Mutating a minibinder against a secreted Xanthomonas protein

The target is a secreted protein from Xanthomonas.

Target sequence: MNIGNQITARTVTVTSGDTGRAHSKVSVELSARPDPRWQSCFHFVVQGRDGFYMEGRPIFDQSNFEAVVPAGQVDAFRHELPEVLALTNTLARAQAIKDADRR

Starting binder sequence: SNISPNETEEEREMRKELHKIVIEGLQGLHRMYARYVAILRAGGKVPGSGMSAEEYEREMAEILVQIDYYKKNEFTIDELLDLLPILMPLMA

Computed backbone of the complex, before any changes:
Amino acid sequence: MNIGNQITARTVTVTSGDTGRAHSKVSVELSARPDPRWQSCFHFVVQGRDGFYMEGRPIFDQSNFEAVVPAGQVDAFRHELPEVLALTNTLARAQAIKDADRR
Amino acid sequence: SNISPNETEEEREMRKELHKIVIEGLQGLHRMYARYVAILRAGGKVPGSGMSAEEYEREMAEILVQIDYYKKNEFTIDELLDLLPILMPLMA
């Protein structure tokens, strides 16, 4: 069992919105391409994190995801991201173990 | 709950993190229902739901009881994982 594979953030890039917009686009380069189970776990973990907010669902493409974040919440997003990813990794690993045991 | 006395450090860490995820998930569901109540009391609609504001408020009260219960007890990894599908109906 390979329990050492953990997805982390390699690069976080913030692009300011247009003049008069209150949101920023945040692009996150992940250390590996997340599979559908990991993405579902990410959505679940995010719903539980009061300090980690995105407008709508992030868009996943290859090893990256892109989110729309209120400009005033970008710092909290960057601060919370490592723990959000760590919890997601744990949840995905635990579910994979349970699914293998139910075969 | 039957926490194994032979639990490894890795199993204990996973169990503690899953426990946190469950509690936070219940808190997130509570916040979501609070938003639905606000929408309904303002005269709006929650897409795909026939529940009234009062029904959501009753569910919110139940969620608070569950949060307290989970905070005061310990659970096995299996018990925690069995709860997640109940908390994830909106993650489809």

All structures and binding effects here are computed predictions, so experiments might show something different.

Trial 1. The starting binder, which serves as the current lead, receives Met14 to Phe, Leu18 to Phe, Glu24 to Thr and Leu87 to Ile. In simulations of the complex, this variant is predicted to bind far less favorably than the lead. The new rings keep their predecessors' contacts around target Ala94, but the short, neutral Thr24 gives up a salt bridge with target Arg49, and binder Glu17 loses its hydrogen bond to target Thr90. Lost polar contacts or added bulk could be responsible, and the mutations are discarded together.

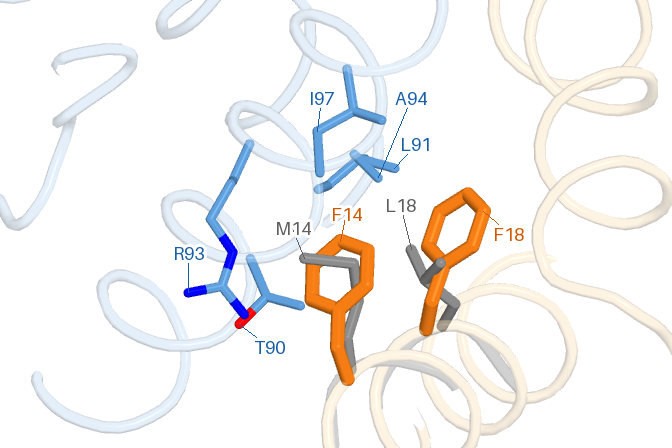
Met14 to Phe and Leu18 to Phe near target Thr90, Leu91, Arg93 and Ala94, with old side chains gray, new ones orange and target residues blue. Here and below, any dashes link polar atoms that lie close in one sampled model; a bond that most other predictions lack is treated as absent in the text.

Trial 2. For Met14 to Trp, Glu24 to Gln, Leu81 to Asp and Met91 to Val, the predicted binding outlook is strongly negative. Binder Leu81, in helix 3, rests against target Ala94 and Lys98, which Asp81 hardly reaches. Gln24 trades the salt bridge with target Arg49 for a hydrogen bond, and binder Leu18 loses touch with target Leu91. Trp14 and Val91 both still meet the target. Poorer hydrophobic packing is a plausible cause, though no mutation is isolated, and the lead stands.

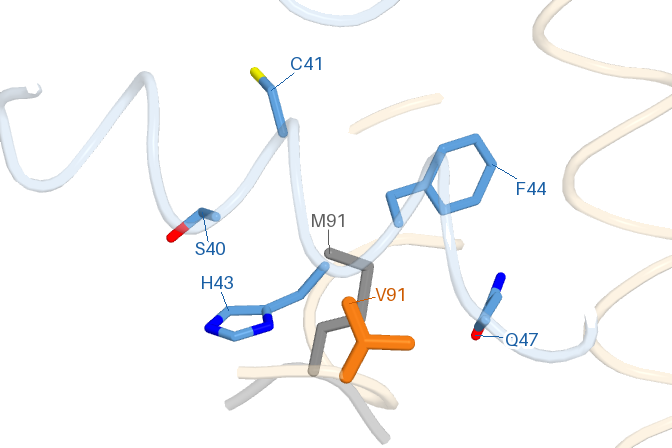
Met91 to Val beside target Ser40, His43, Phe44 and Gln47.

Trial 3. Gly28 to Ser is predicted to render the binder far less potent at binding than the current lead. Gly28, in helix 1, only grazes target Gln47 and Gly48. Serine adds a hydrogen bond to the Gln47 backbone, but binder Arg31 loses its own to the Gly48 backbone. Even a small side chain may disturb the close approach of the helices here, and glycine stays.

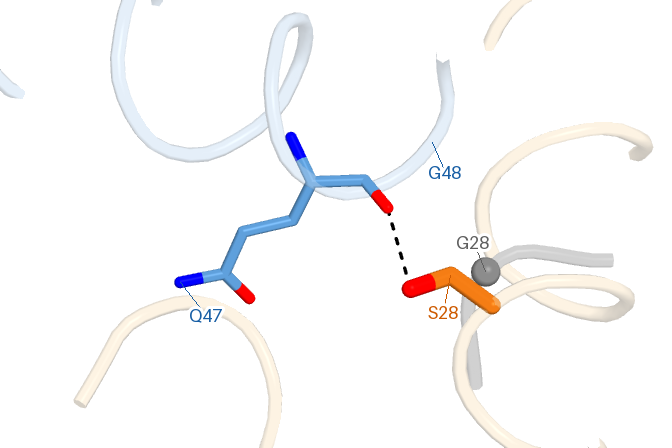
Gly28 to Ser opposite target Gln47 and Gly48.

Trial 4. Bearing the Met88 to Tyr mutation, the binder is expected to bind with about unchanged strength. Met88, in helix 3, has no lasting contact with the target, whereas tyrosine lies against target Phe44. Pairing aromatic rings is often favorable, but this new contact brings no evident gain, so the lead keeps methionine.

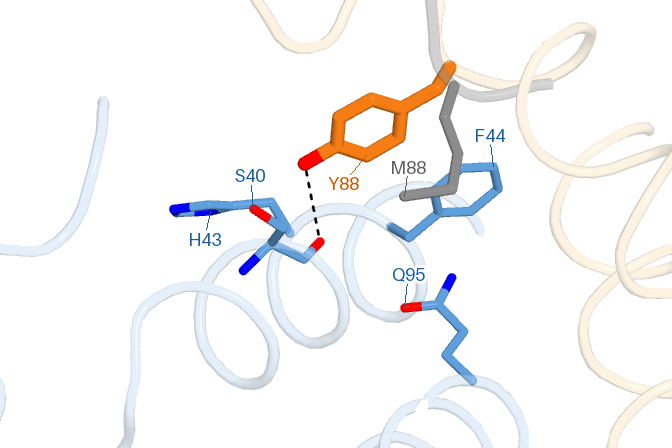
Met88 to Tyr near target Ser40, His43, Phe44 and Gln95.

Trial 5. The Arg31 to Tyr variant is predicted to bind less strongly. From helix 1, Arg31 hydrogen-bonds to the backbone of target Gln47 and Gly48 and forms a salt bridge with target Asp50. Tyrosine merely leans on Gly48. A new contact between binder Met32 and target Gln47 apparently cannot make up for the polar network, and arginine is retained.

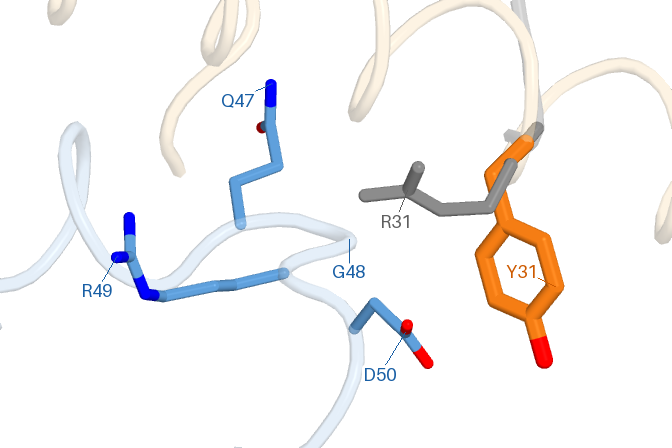
Arg31 to Tyr beside target Gln47, Gly48, Arg49 and Asp50.

Trial 6. In simulations, the Arg31 to Lys variant is predicted to bind less favorably than the current lead. Lysine preserves the salt bridge with target Asp50 but not the hydrogen bonds to the target backbone. This suggests that charge alone is insufficient in this lead, where arginine's broad guanidinium group can engage several acceptors at once. The mutation is dropped.

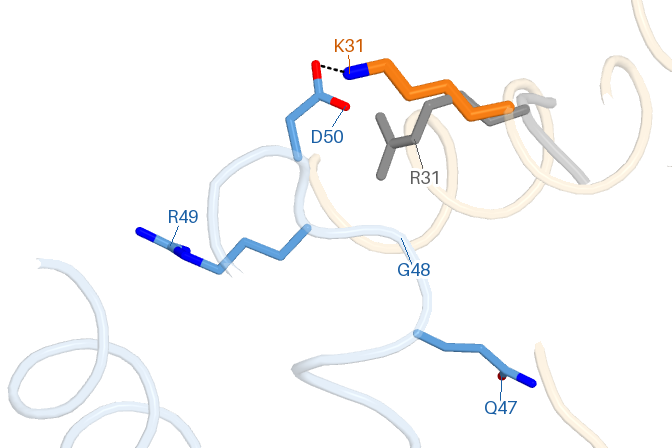
Arg31 to Lys beside target Gln47, Gly48, Arg49 and Asp50.

Trial 7. For Met14 to Arg, Ile21 to Phe, Arg31 to Gln and Met88 to Ile, the computed binding outlook is strongly negative. The variant cannot be placed reliably on the target, so its contacts offer no explanation. In the lead, binder Ile21 fits among target Phe44, Leu87 and Leu91, where a rigid ring might be too large, and replacing Arg31 may add to the cost. The lead is unchanged.

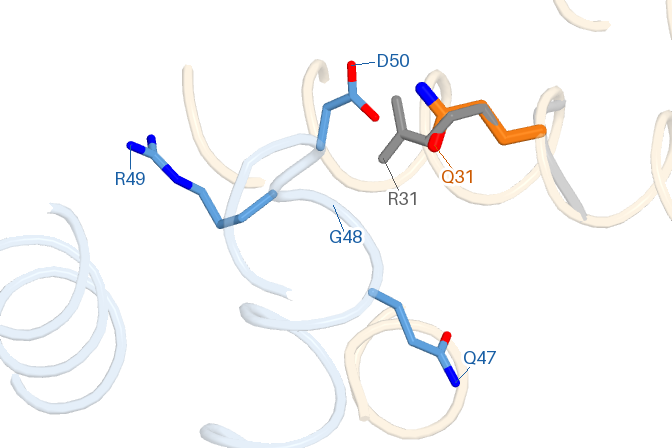
Arg31 to Gln, with the variant overlaid on the lead's pose, near target Gln47, Gly48 and Asp50.

Trial 8. Leu87 to Val is predicted to leave the binder about as potent at binding as the current lead. This helix 3 leucine touches target Phe44, and the shorter valine almost loses that contact. The contact therefore seems to contribute little, although there is no gain from trimming it, and leucine remains.

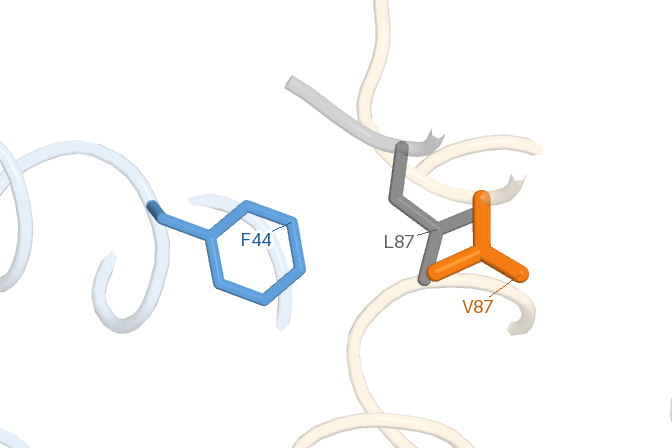
Binder Leu87 to Val next to target Phe44.

Trial 9. Bearing the Glu17 to Asp mutation, the binder is predicted to bind more strongly. Aspartate, in helix 1, keeps the hydrogen bond to target Thr90 and also meets target Leu87. Nearby, binder Met14 gains contact with target Thr90, binder Lys20 with target Leu87, and binder Ile21 with target Val45. A side chain shorter by one methylene may let the helix settle more snugly. This variant becomes the current lead.

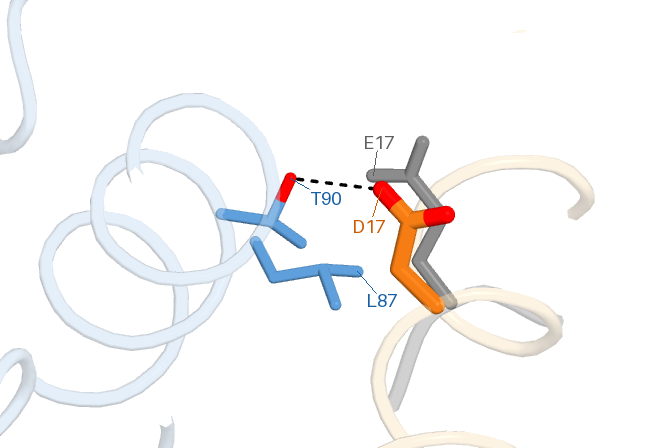
Glu17 to Asp beside target Leu87 and Thr90.

Trial 10. The variant combining Arg12 to Lys, Lys20 to Leu, Leu83 to Val and Pro85 to Ala is expected to bind more strongly. Only position 20 is in steady contact with the target. Leucine there stays against target Leu87, shedding both a salt bridge with target Glu83 and an unfavorable approach to the positive target Arg49. Elsewhere, binder Met88 now reaches target Cys41 and Leu91, and binder Met91 gains a backbone hydrogen bond with target His43, while binder Arg31 loses its salt bridge. The mutations at 83 and 85 may reseat helix 3, but the credit cannot be divided. All four pass into the new lead.

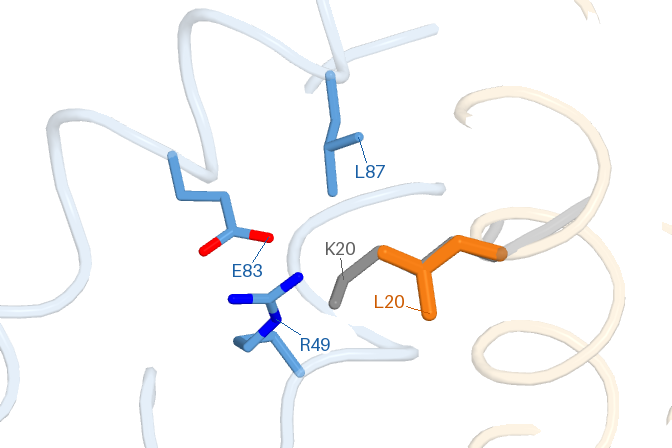
Lys20 to Leu among target Arg49, Glu83 and Leu87.

Trial 11. In simulations, the variant with Asp17 to Glu, Leu20 to Ile, Arg31 to Met and Ala92 to Met is predicted to bind about as favorably as the current lead. Binder positions 17 and 20 keep their partners. Met31 lets go of the target, while the terminal Met92 gains a backbone hydrogen bond with target Arg57. Losses and gains may cancel, or each may be small in this lead. None of the mutations is adopted.

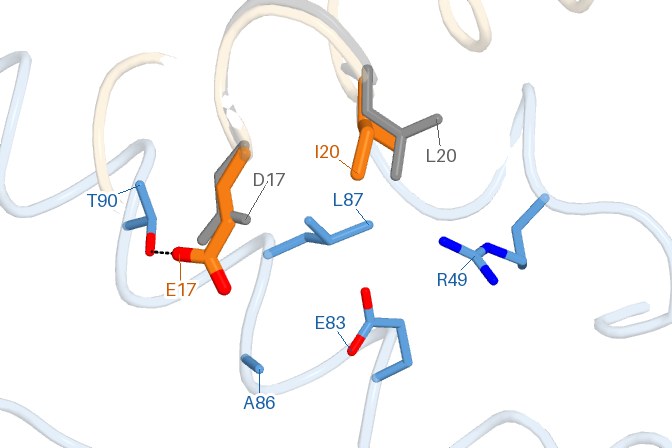
Asp17 to Glu and Leu20 to Ile near target Arg49, Glu83, Leu87 and Thr90.

Trial 12. For Leu18 to Ala, Ile21 to Glu, Arg31 to Lys and Met88 to Val, the predicted binding outlook is strongly negative. No trustworthy arrangement of the complex emerges, so any explanation rests on the lead, where binder Leu18, Ile21 and Met88 all touch target Leu91. Shrinking two of these side chains and charging the third plausibly undermines the hydrophobic center of the interface. The variant is set aside.

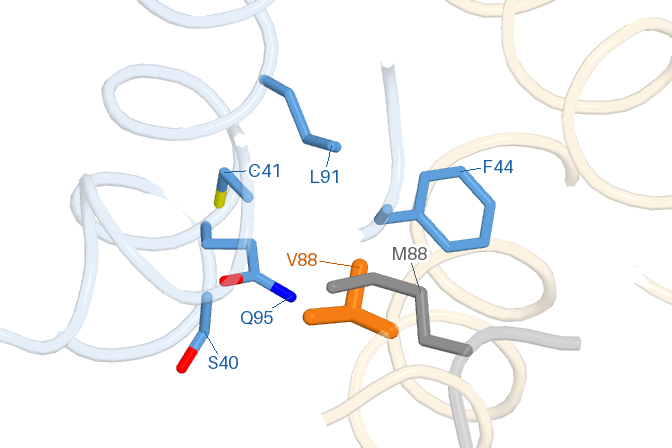
Met88 to Val near target Cys41, Phe44 and Leu91.

Trial 13. Together, Met14 to Ile, Lys16 to Arg, Leu20 to Lys and Glu24 to Gln are expected to leave the binder about equally potent at binding. Ile14 keeps target Thr90 but loses Arg93 and Ala94, and Arg16 stays off the interface. Lys20 recovers the salt bridge with target Glu83, while Gln24 holds target Arg49 by a hydrogen bond. The charge at binder position 24 thus appears dispensable in this combination, which cautions against blaming Gln24 alone for trial 2. The lead stands.

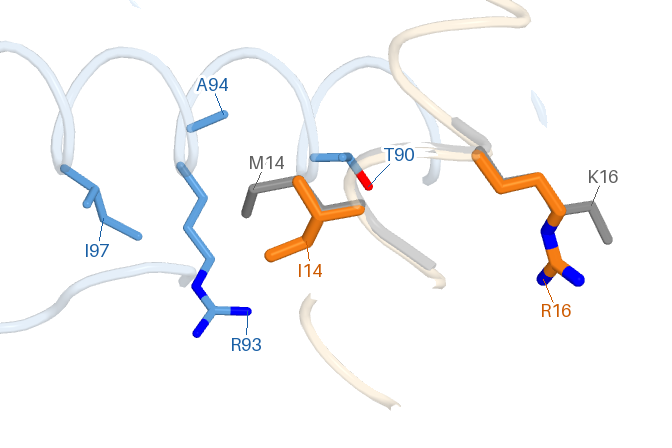
Met14 to Ile and Lys16 to Arg, with target Thr90, Arg93, Ala94 and Ile97.

Trial 14. Bearing Glu9 to Pro, Asp17 to Glu, Tyr70 to Leu and Leu84 to Ile, the binder has about the same computed binding strength. Binder positions 9 and 70 make no steady target contact, and Glu17 keeps aspartate's partners. Ile84 adds target Leu91, while binder Met88 exchanges target Cys41 and Leu91 for Ser40. The advantage of aspartate in trial 9 may depend on its surroundings or be masked here. Nothing is carried forward.

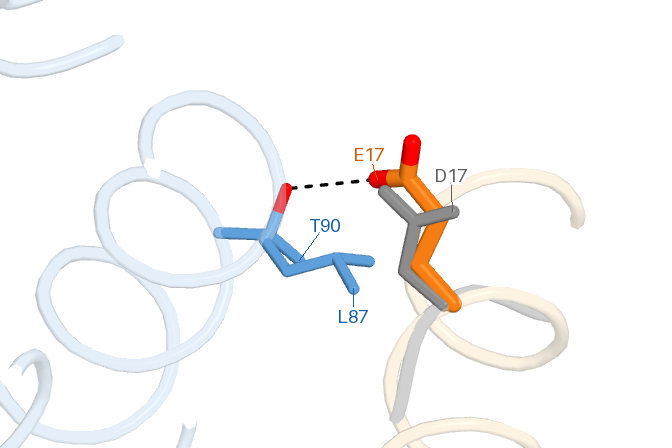
Asp17 to Glu beside target Leu87 and Thr90.

Trial 15. The variant with Ile21 to Leu, Arg31 to Leu, Leu84 to Met and Met91 to Arg is expected to bind less strongly. Leu21 touches target Val45 in place of Phe44, and Leu31 abandons the hydrogen bonds to the target backbone. Met84 adds target Leu91, while Arg91 hydrogen-bonds to target Gln47 and the Phe44 backbone but loses the bond with His43. Lost hydrogen bonds or a charge beside the hydrophobic patch could explain the decline, and the lead is kept.

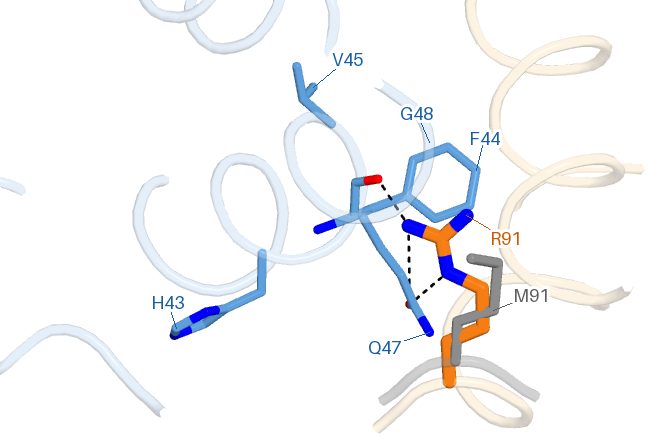
Met91 to Arg near target His43, Phe44 and Gln47.

Trial 16. In simulations, the Arg31 to Lys variant is predicted to bind about as favorably as the current lead. Lysine again gives up the hydrogen bonds to the backbone of target Gln47 and Gly48. Unlike in trial 6, however, the arginine it replaces has no salt bridge with target Asp50, so lysine's bridge is a gain that may offset the loss. The same mutation can fare differently in different leads. Arginine stays.

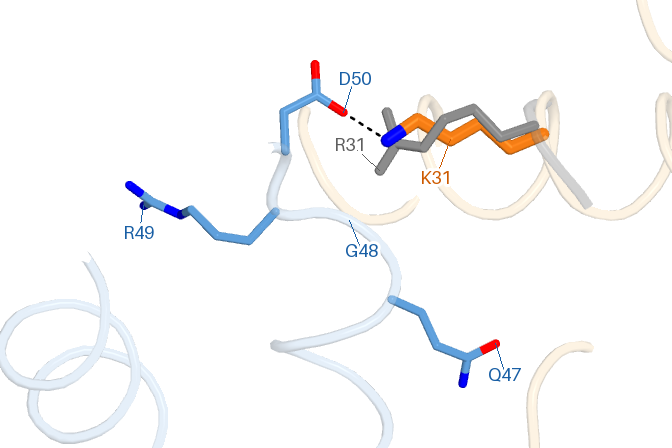
Arg31 to Lys with target Gln47, Gly48, Arg49 and Asp50.

Trial 17. For Leu20 to Lys, the predicted binding outlook is neutral. Lysine exchanges contact with target Leu87 for a salt bridge with target Glu83, but also sits near the like charge of target Arg49. These effects may balance, which suggests that Leu20 alone does not account for the gain in trial 10. The lead retains leucine.

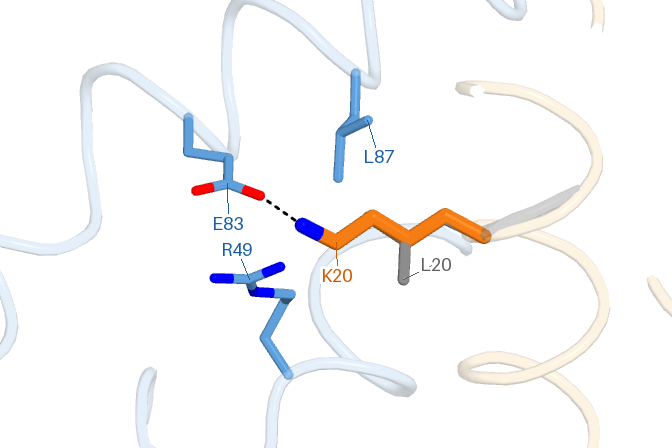
Leu20 to Lys among target Arg49, Glu83 and Leu87.

Trial 18. Glu10 to Gly is expected to leave the binder about as potent at binding as the current lead. Glu10, early in helix 1, only brushes target Arg93, and glycine makes no lasting contact. The position seems too peripheral to matter much, and the mutation is not taken up.

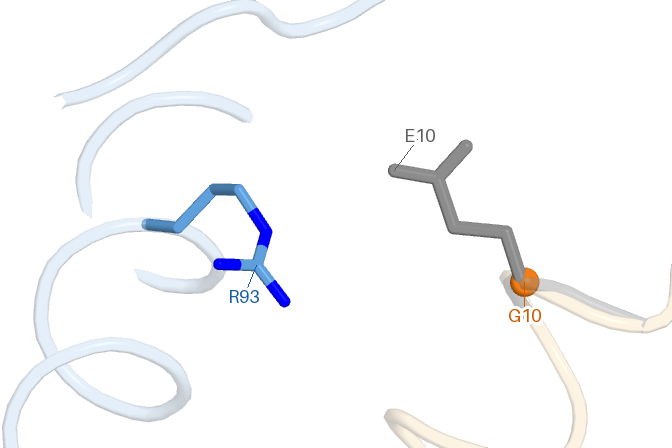
Glu10 to Gly near target Arg93.

Trial 19. Bearing the Ile21 to Met mutation, the binder is predicted to bind with about unchanged strength. Methionine keeps target Leu87 and Leu91, loses Phe44 and picks up Thr90, which binder Leu18 releases. A flexible hydrophobic side chain of similar size can apparently fill this space in another way, and the lead keeps isoleucine.

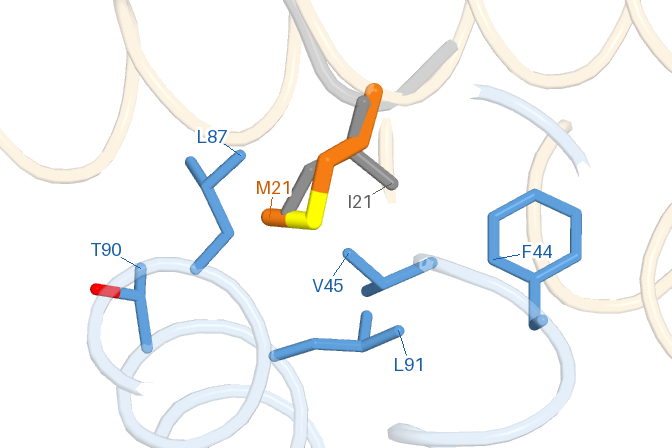
Ile21 to Met among target Phe44, Val45, Leu87, Thr90 and Leu91.

The best design is the lead from trial 10, which carries Arg12 to Lys, Glu17 to Asp, Lys20 to Leu, Leu83 to Val and Pro85 to Ala. It is predicted to bind far better than the starting binder, and its interface is modelled with confidence.

Final binder sequence: SNISPNETEEEKEMRKDLHLIVIEGLQGLHRMYARYVAILRAGGKVPGSGMSAEEYEREMAEILVQIDYYKKNEFTIDELLDVLAILMPLMA

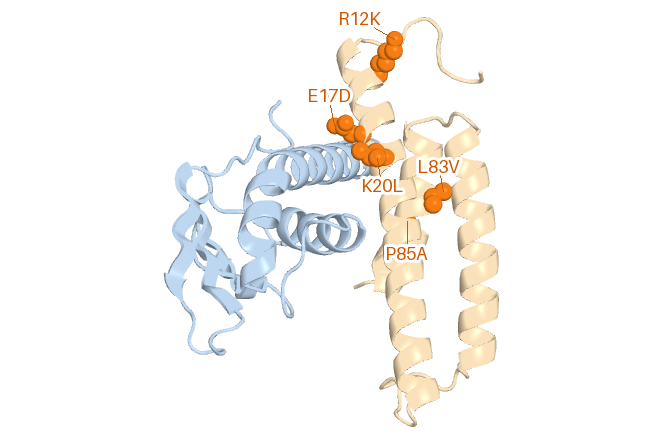
The final complex, with the target pale blue, the binder pale orange and side chains that differ from the start as orange spheres.

The predictions favor a binder that covers the target's hydrophobic patch of Phe44, Leu87, Leu91 and Ala94 with medium-sized nonpolar side chains. Binder Leu18 and Ile21 supply these from helix 1, and Leu81, Leu84, Met88 and Met91 from helix 3. There is some latitude, since methionine at binder position 21, valine at 87 and tyrosine at 88 are each tolerated in the leads where they are tried.

Around this patch, the predictions favor aspartate at binder position 17, hydrogen-bonded to target Thr90, which is the only mutation to give a gain on its own. They also favor glycine at 28 and arginine at 31, facing the backbone of target Gln47 and Gly48, although lysine at 31 serves equally in the final design. Binder Glu24 and Asp82 pair with target Arg49 and Lys98, but neither is tested alone. Binder position 20 accepts leucine or lysine.

The clearest mutations to avoid are serine at 28 and, at least in the starting binder, tyrosine at 31. Combinations that put aromatic rings at 14, 18 or 21, or an acid at 21 or 81, are also predicted to bind far worse, although the share of each mutation in those losses remains unknown.